# Side-chain chemistry at a minibinder interface with a nucleotidyltransferase domain

A binder at this site has to cover a surface that is both greasy and charged. On one target helix, nonpolar side chains lie among arginines and a glutamate, and a neighbouring strand offers backbone groups for hydrogen bonding. Burying the nonpolar parts is favorable, but polar groups buried with them lose their water and need new partners.

The target is a nucleotidyltransferase domain-containing protein from Azospirillaceae, possibly one domain of it, and the binder has 64 residues. All structures and binding changes here come from computational prediction, and none is measured.

Target sequence: MLRPMDARIRPILDELKAGLVELYGDRLDRVILYGSQARGDARPDSDIDVLVVLRGAFDRAAEQRQLARLAVPIELRDRVIISPVLRTVDEIDQHHPFYRNVLRDGMRL

Starting binder: MVYVEIPVEFVKDLEGKVKIERTEIDKKGTAYVFFKDEEIIIDAVAILRNNGLGKIKPRVEEDN

Computed backbone of the complex, before any changes:
Amino acid sequence: MLRPMDARIRPILDELKAGLVELYGDRLDRVILYGSQARGDARPDSDIDVLVVLRGAFDRAAEQRQLARLAVPIELRDRVIISPVLRTVDEIDQHHPFYRNVLRDGMRL
Amino acid sequence: MVYVEIPVEFVKDLEGKVKIERTEIDKKGTAYVFFKDEEIIIDAVAILRNNGLGKIKPRVEEDN
């Protein structure tokens, strides 16, 4: 959070965000980059960890397929690992350490 | 071809769901599961994530 993200992944993040906006439209609440990329201590082989927050309910199988259809082509082309976590606003539990850290220290895209 | 690197215990989640070209398993219990094309690996990734596997490494097979 205190360091800039790797400039190499900025175009990847832009493409991912644009795809999520197209896919979800008004249902998209926010996208948060977290983990080593957000902290600025990523290694060249580090995952690109993103939390995708949606408004309302979703069909789990459809969601996983749509995310994979967006992310896998980028992963194959740019030789990166994208690790998306998809949650609804109602699923965010601020008492759980994961969400507390992501919401406090993550980088909103 | 394209492939995923997954723990071997997850290979069963793909069987019968997508067409697998081959599977190679290393000594550490990592399975390298190969698919013919991108559309198949997209389906495979979706299945694996739906079954609880969060970290999946989609890769293009290296020529050598």

Initially, the binder's second helix lies along the target helix, with I42 and V45 against target A68 and V72. The following loop and fourth strand reach target D47, I81 and L76. Each step mutates the running best, which begins as this design.

## The second helix and its adjoining loop

Step 1 changes D to E at position 43, where the aspartate only grazes target R65. The variant's predicted engagement with the target likely remains steady. The longer side chain lies against R65 and forms a salt bridge, but exposed ion pairs compete with water, which may explain the lack of gain. The mutation is not kept.

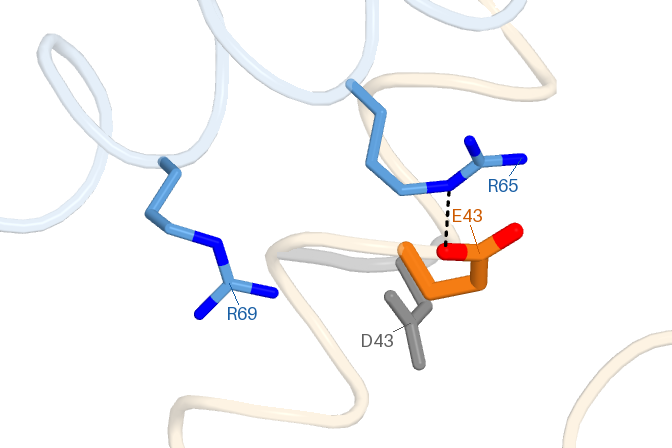
D to E at binder position 43 near target R65 and R69, with the old side chain gray, the new one orange and target residues blue. These views use one predicted model apiece and draw its polar contacts as dashes; the text follows the consensus of the predictions, so the two can differ.

Step 2 changes R to E at position 49. The arginine donates a hydrogen bond to the backbone of target I82 and rests against target P84. The takeaway is that predicted binding holds steady. E49 instead touches and hydrogen-bonds to target Q64. Binder K55 trades its salt bridge to target D47 for one to E75 and takes over the I82 bond, while binder V45 leaves target A68. Gains and losses appear to cancel, and the starting design stays.

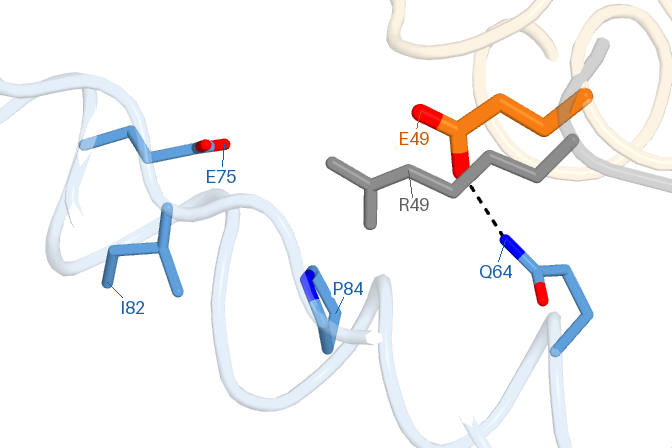
R to E at binder position 49, with target Q64, E75, I82 and P84.

Step 3 changes V to E at position 2, which touches target L76, and R to L at position 49, which meets target I82 and P84. Adding these mutations should make predicted binding much weaker. The variant cannot be placed reliably on the target and is dropped. A charge beside L76 or the loss of hydrogen bonding at position 49 could be responsible.

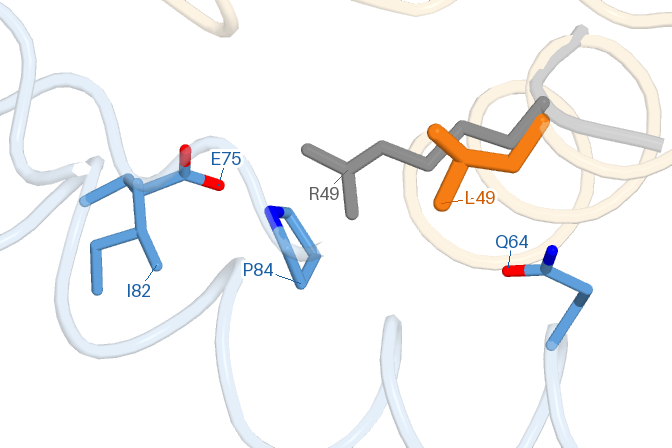
R to L at binder position 49, with target Q64, E75, I82 and P84.

Step 4 changes I to L at position 41 and G to R at position 54. The isoleucine makes only marginal contact with target V72 and L76, as does the glycine with target S83. Introducing the pair is predicted to raise binding. L41 settles against V72 and L76, while R54 hydrogen-bonds to target Y34, forms a salt bridge with target D49 and lies on target V85. These gains seem to outweigh the contacts lost between binder V2, E38 and K55 and target L76, P73 and D47, respectively. Neither mutation can be credited alone, and both enter the running best.

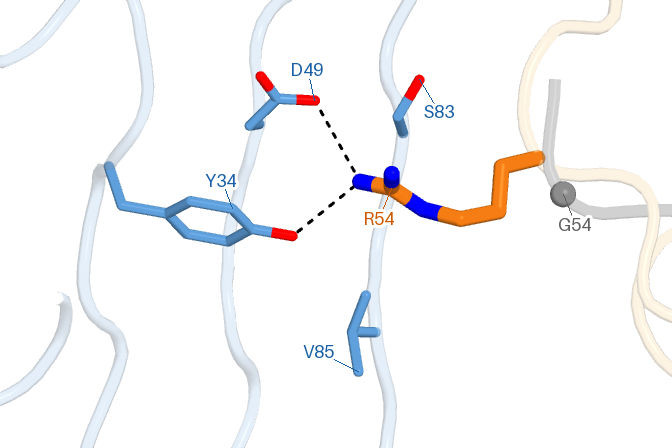
G to R at binder position 54, with target Y34, D49, S83 and V85.

Step 5 changes V to E at position 45 and I to H at position 56. The valine covers target A68 and V72, and the isoleucine skims target E75 and I81. For this variant, the predicted affinity declines sharply. E45 keeps V72 but loses A68 and brings its negative charge near E75, while H56 only brushes I81. Burying a carboxylate beside another acid is the likeliest cost, though the histidine may contribute. Both are discarded.

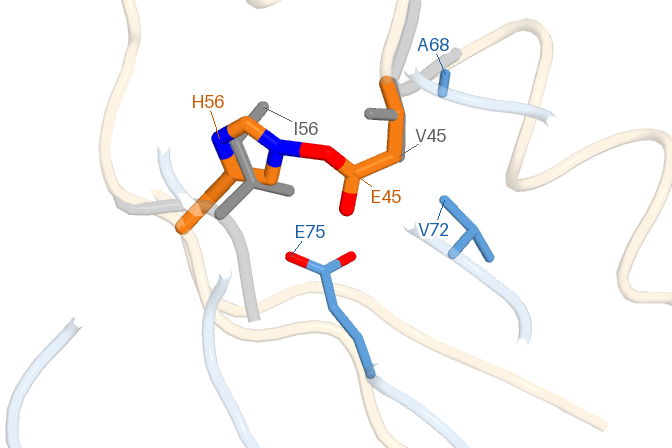
V to E at binder position 45 and I to H at position 56, with target A68, V72 and E75.

## The fourth strand and the charged rim

Step 6 changes K to L at position 57, where the lysine lies against target I81. What this produces in the prediction is weaker binding. Leucine touches the same residue, so the contacts do not explain the decline, and the lysine stays.

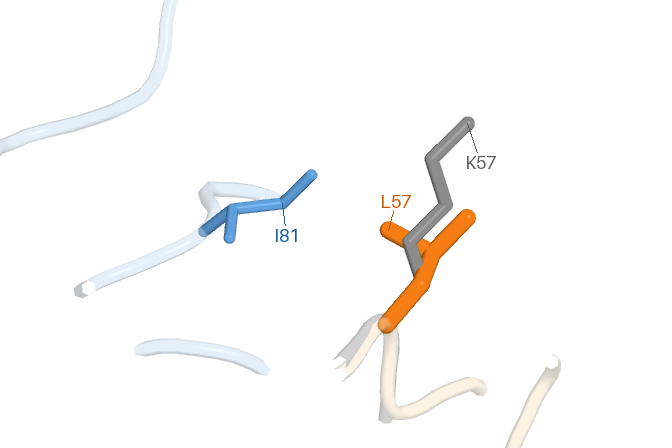
K to L at binder position 57, with target I81.

Step 7 changes E to K at position 39 and D to Q at position 43. In the running best, these acids form salt bridges with target R69 and R65, respectively. The variant's predicted engagement likely fades. Neither replacement holds a lasting contact with the target. Removing negative charge opposite the arginines, and adding a positive one, plausibly accounts for the loss. The acids are retained.

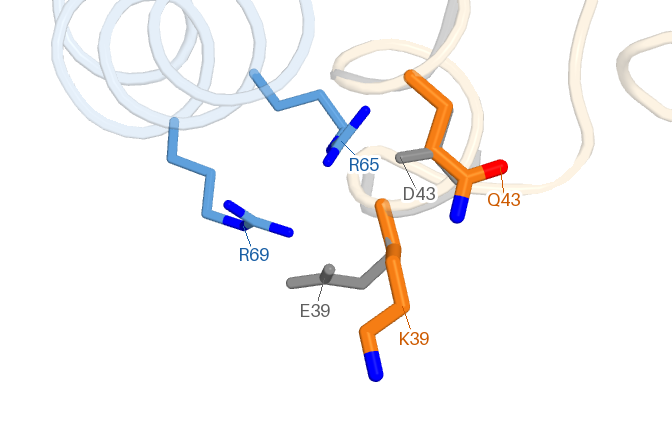
E to K at binder position 39 and D to Q at position 43, with target R65 and R69.

Step 8 changes R to I at position 49 and P to R at position 58. R49 now forms a salt bridge with target E75 besides meeting I82 and P84, and P58 sits against target E75 and L76. Here, predicted binding deteriorates greatly. No dependable arrangement of the complex emerges, and the pair is dropped. Isoleucine cannot replace the arginine's polar bonds, and a long side chain may crowd position 58, but the effects cannot be separated.

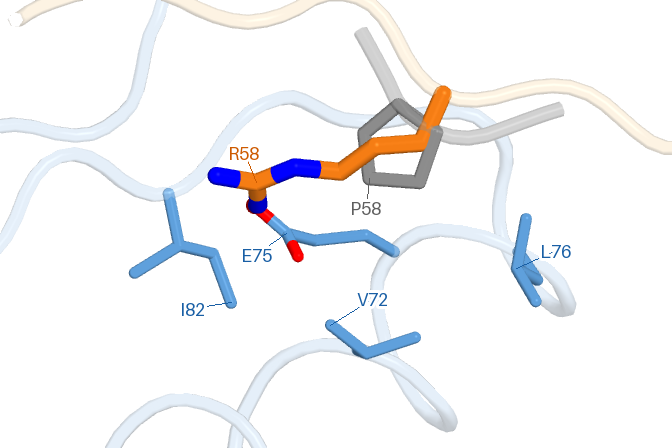
P to R at binder position 58, with target V72, E75, L76 and I82.

Step 9 changes F to W at position 10, which has no persistent target contact, and R to Q at position 49, which engages target E75, I82 and P84. Adding these should make predicted binding tighter. W10 also stays off the interface. Q49 gives up the bonds to E75 and I82 but touches and hydrogen-bonds to target Q64 while keeping P84. A neutral amide may suit this partly nonpolar spot, although an indirect effect of tryptophan on the fold cannot be excluded. Both are carried forward.

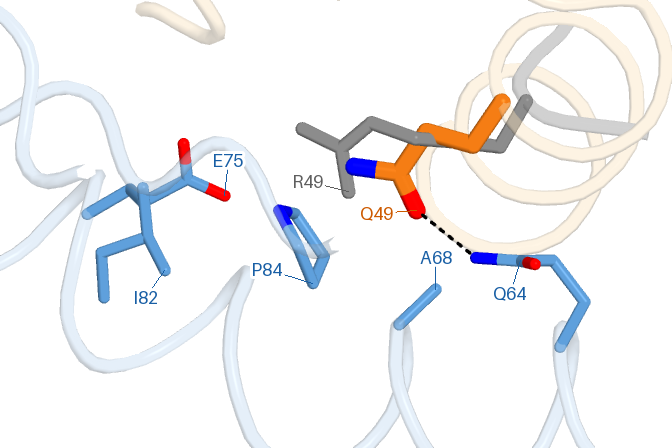
R to Q at binder position 49, with target Q64, A68, E75, I82 and P84.

## The loop and its flanking contacts

Step 10 changes E to K at position 39, now paired with both target R65 and R69, and K to P at position 55, which rests on target I81. Introducing them is expected to lower binding. K39 again finds no stable partner, and P55 only grazes target D47, I81 and S83. Binder R54 loses a backbone hydrogen bond to S83, although binder N50 gains contact with target A61. Charge reversal and a distorted loop may both contribute, and neither mutation is kept.

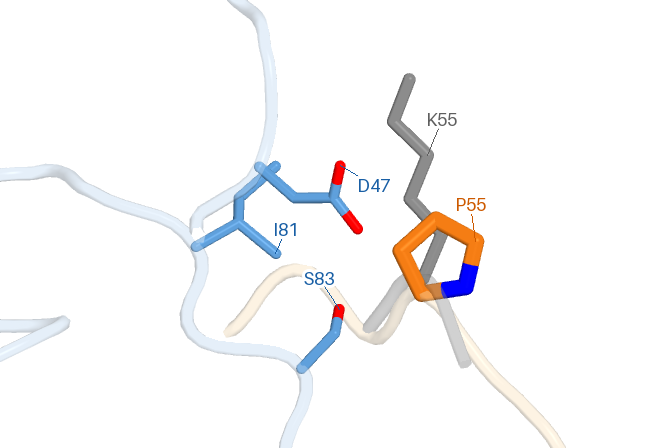
K to P at binder position 55, with target D47, I81 and S83.

Step 11 changes E to P at position 38 and R to P at position 54. E38 touches target L76, while R54 engages target Y34, D49, S83 and V85. The predicted affinity of this variant declines steeply. P38 disengages, P54 retains only a faint contact with S83, and binder K55 shifts from target I81 to D47. Proline has neither arginine's reach nor a backbone NH, which probably undoes the loop's attachment, and it may also disturb the helix at position 38. The running best is unchanged.

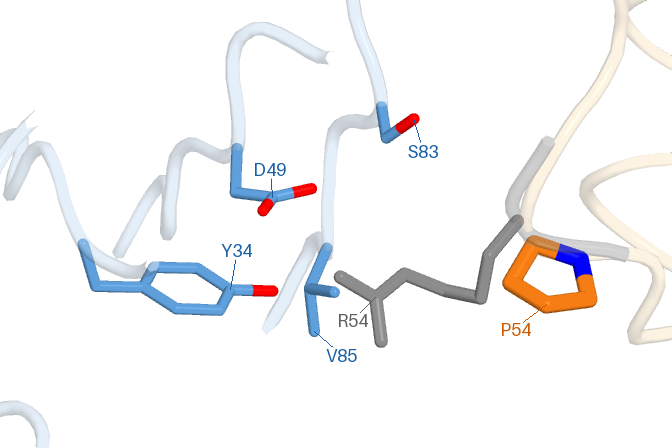
R to P at binder position 54, with target Y34, D49, S83 and V85.

Step 12 changes N to E at position 50, which touches target R60, and R to W at position 59, whose charge lies near the similarly positive target R79. The predicted result is much weaker binding. E50 contacts target R60 and A61 without forming a salt bridge, and W59 lies against R79. These contacts offer no clear reason for so large a loss, and the variant is dropped.

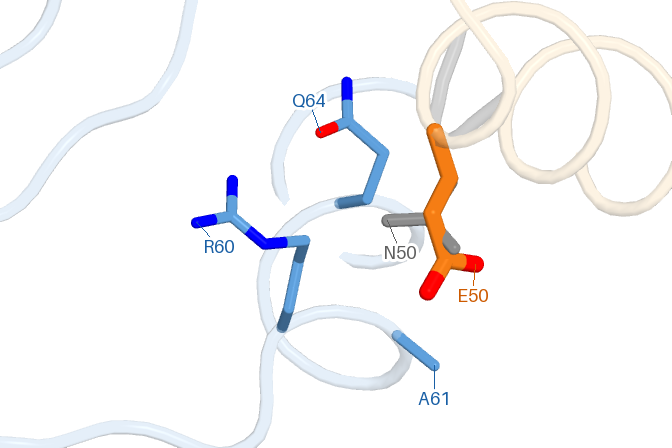
N to E at binder position 50, with target R60, A61 and Q64.

Step 13 changes P to A at position 58, where the proline rests against target E75. The variant's predicted engagement likely intensifies. Alanine only skims target E75 and L76, but neighbouring binder R59 gains a hydrogen bond to the backbone of target R79. Removing the ring may let the strand settle into a better position. This single mutation joins the running best.

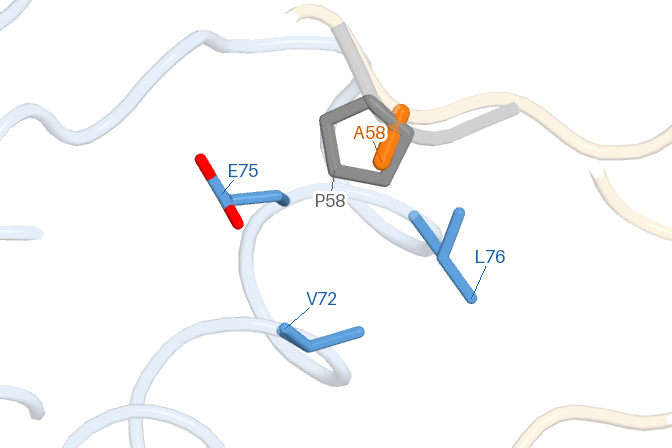
P to A at binder position 58, with target V72, E75 and L76.

## Around the nonpolar patch

Step 14 changes L to R at position 41, which covers target V72 and L76, and Q to P at position 49, which meets target Q64 and P84. The takeaway is that predicted binding deteriorates severely. The binder's placement becomes uncertain, and both mutations are discarded. A charge on the nonpolar patch or a proline disrupting the helix could each be enough.

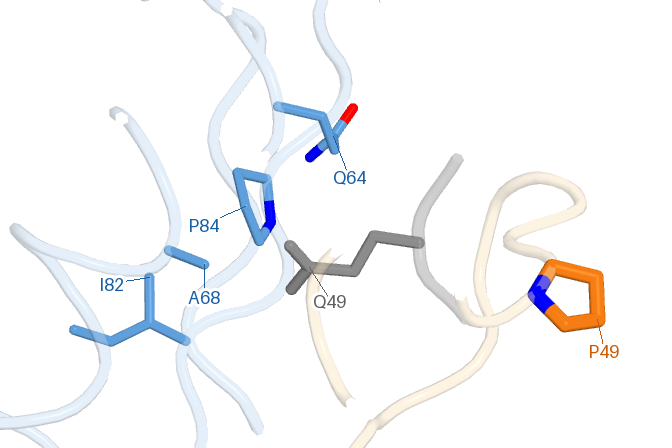
Q to P at binder position 49, with the variant laid onto the earlier design's pose beside target Q64, A68, I82 and P84.

Step 15 changes D to Y at position 43, which forms a salt bridge with target R65, and I to Y at position 56, which lightly touches target E75 and I81. Adding the tyrosines should make predicted binding far weaker. Y43 lies against R65 without the ion pair, Y56 contacts and hydrogen-bonds to E75, and binder E38 regains target P73. The lost charge or the added bulk may outweigh these contacts, though they leave the size of the decline unexplained. Neither tyrosine is kept.

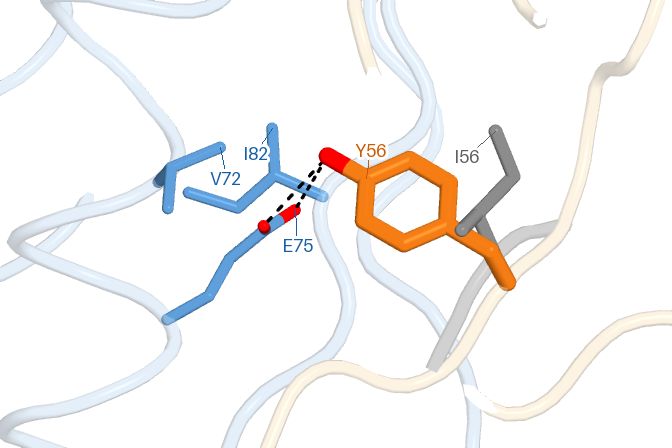
I to Y at binder position 56, with target V72, E75 and I82.

Step 16 changes V to L at position 2, now only marginally in contact with target L76. Introducing leucine is predicted to leave binding intact. L2 reaches L76 and binder R59 gains a hydrogen bond to the backbone of target V80, but binder V60 loses L76. One nonpolar contact seems to replace another, and the valine stays.

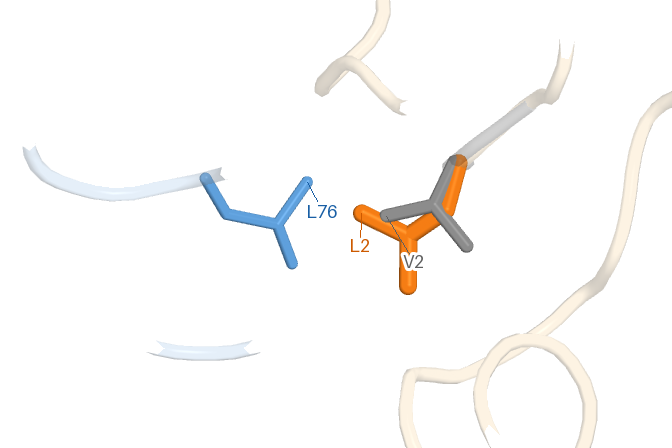
V to L at binder position 2, with target L76.

Step 17 changes E to I at position 38, which touches target L76, and Q to Y at position 49, which meets target Q64 and P84. For this variant, the predicted affinity holds steady. I38 spreads over target V72, P73 and L76, and Y49 over target Q64, L67, A68 and P84. Binder A58 and R59 also gain hydrogen bonds involving backbone groups, to target E75 and V80. The lost hydrogen bond to Q64 may offset the wider coverage, and the pair is not adopted.

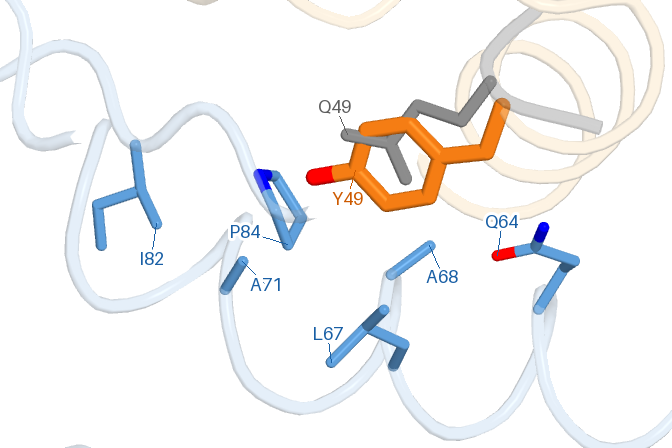
Q to Y at binder position 49, with target Q64, L67, A68, A71, I82 and P84.

Step 18 changes E to N at position 39, the partner of target R65 and R69, and R to I at position 59, which lies against target R79 and bonds to its backbone. What the pair produces is weaker predicted binding. N39 has no consistent contact, and I59 merely brushes target L76. Losing the salt bridges, the backbone bond or both is the probable cause, and the running best stands.

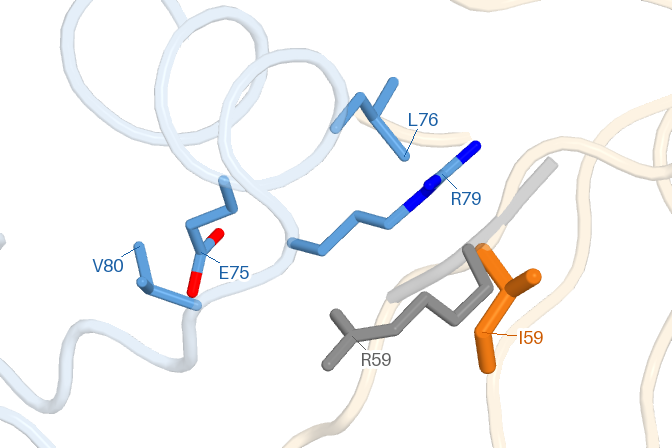
R to I at binder position 59, with target E75, L76, R79 and V80.

## The resulting interface

The best design is the one from step 13. It carries W10, L41, Q49, R54 and A58, has a confidently modelled interface, and is predicted to bind far better than the starting design.

Final binder: MVYVEIPVEWVKDLEGKVKIERTEIDKKGTAYVFFKDEEILIDAVAILQNNGLRKIKARVEEDN

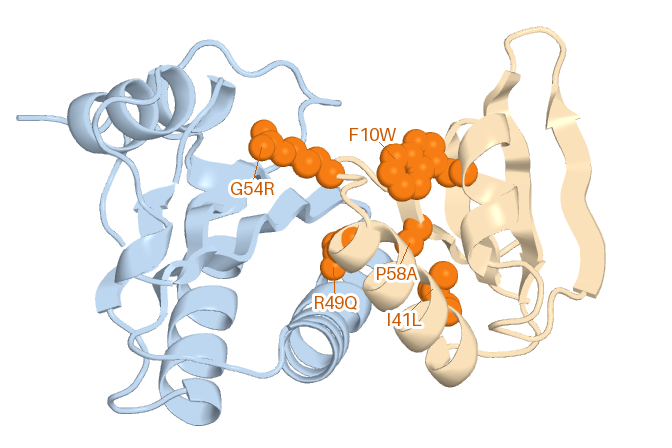
The whole final complex, with the target pale blue, the binder pale orange and side chains that differ from the start as orange spheres.

The predictions favor a nonpolar centre, with binder L41, I42 and V45 covering the patch formed by target A68, V72 and L76, and binder V60 also reaching L76. Beside it, they favor acids at binder positions 39 and 43, facing target R65 and R69. Every variant that removes one of these acids fares worse, though each carries another mutation. At position 49, the favored design uses glutamine against target Q64 and P84, while glutamate and tyrosine appear tolerated.

Along the loop and strand, the predictions favor binder K55 and K57 against target I81, alanine over proline at position 58, and R59 bonded to the backbone of target R79. Binder R54 holds target S83 through a backbone hydrogen bond and lies on V85. Its earlier bonds to target Y34 and D49 are absent from the final model, where it sits near the positive target R87, so the value of its charge is uncertain.

With the caution that these come from paired mutations, the predictions disfavor charges at binder positions 41 and 45, leucine or isoleucine at 49, and proline at 49, 54 or 55. Extra contact alone is a poor guide, since several variants touch more of the target with no predicted gain.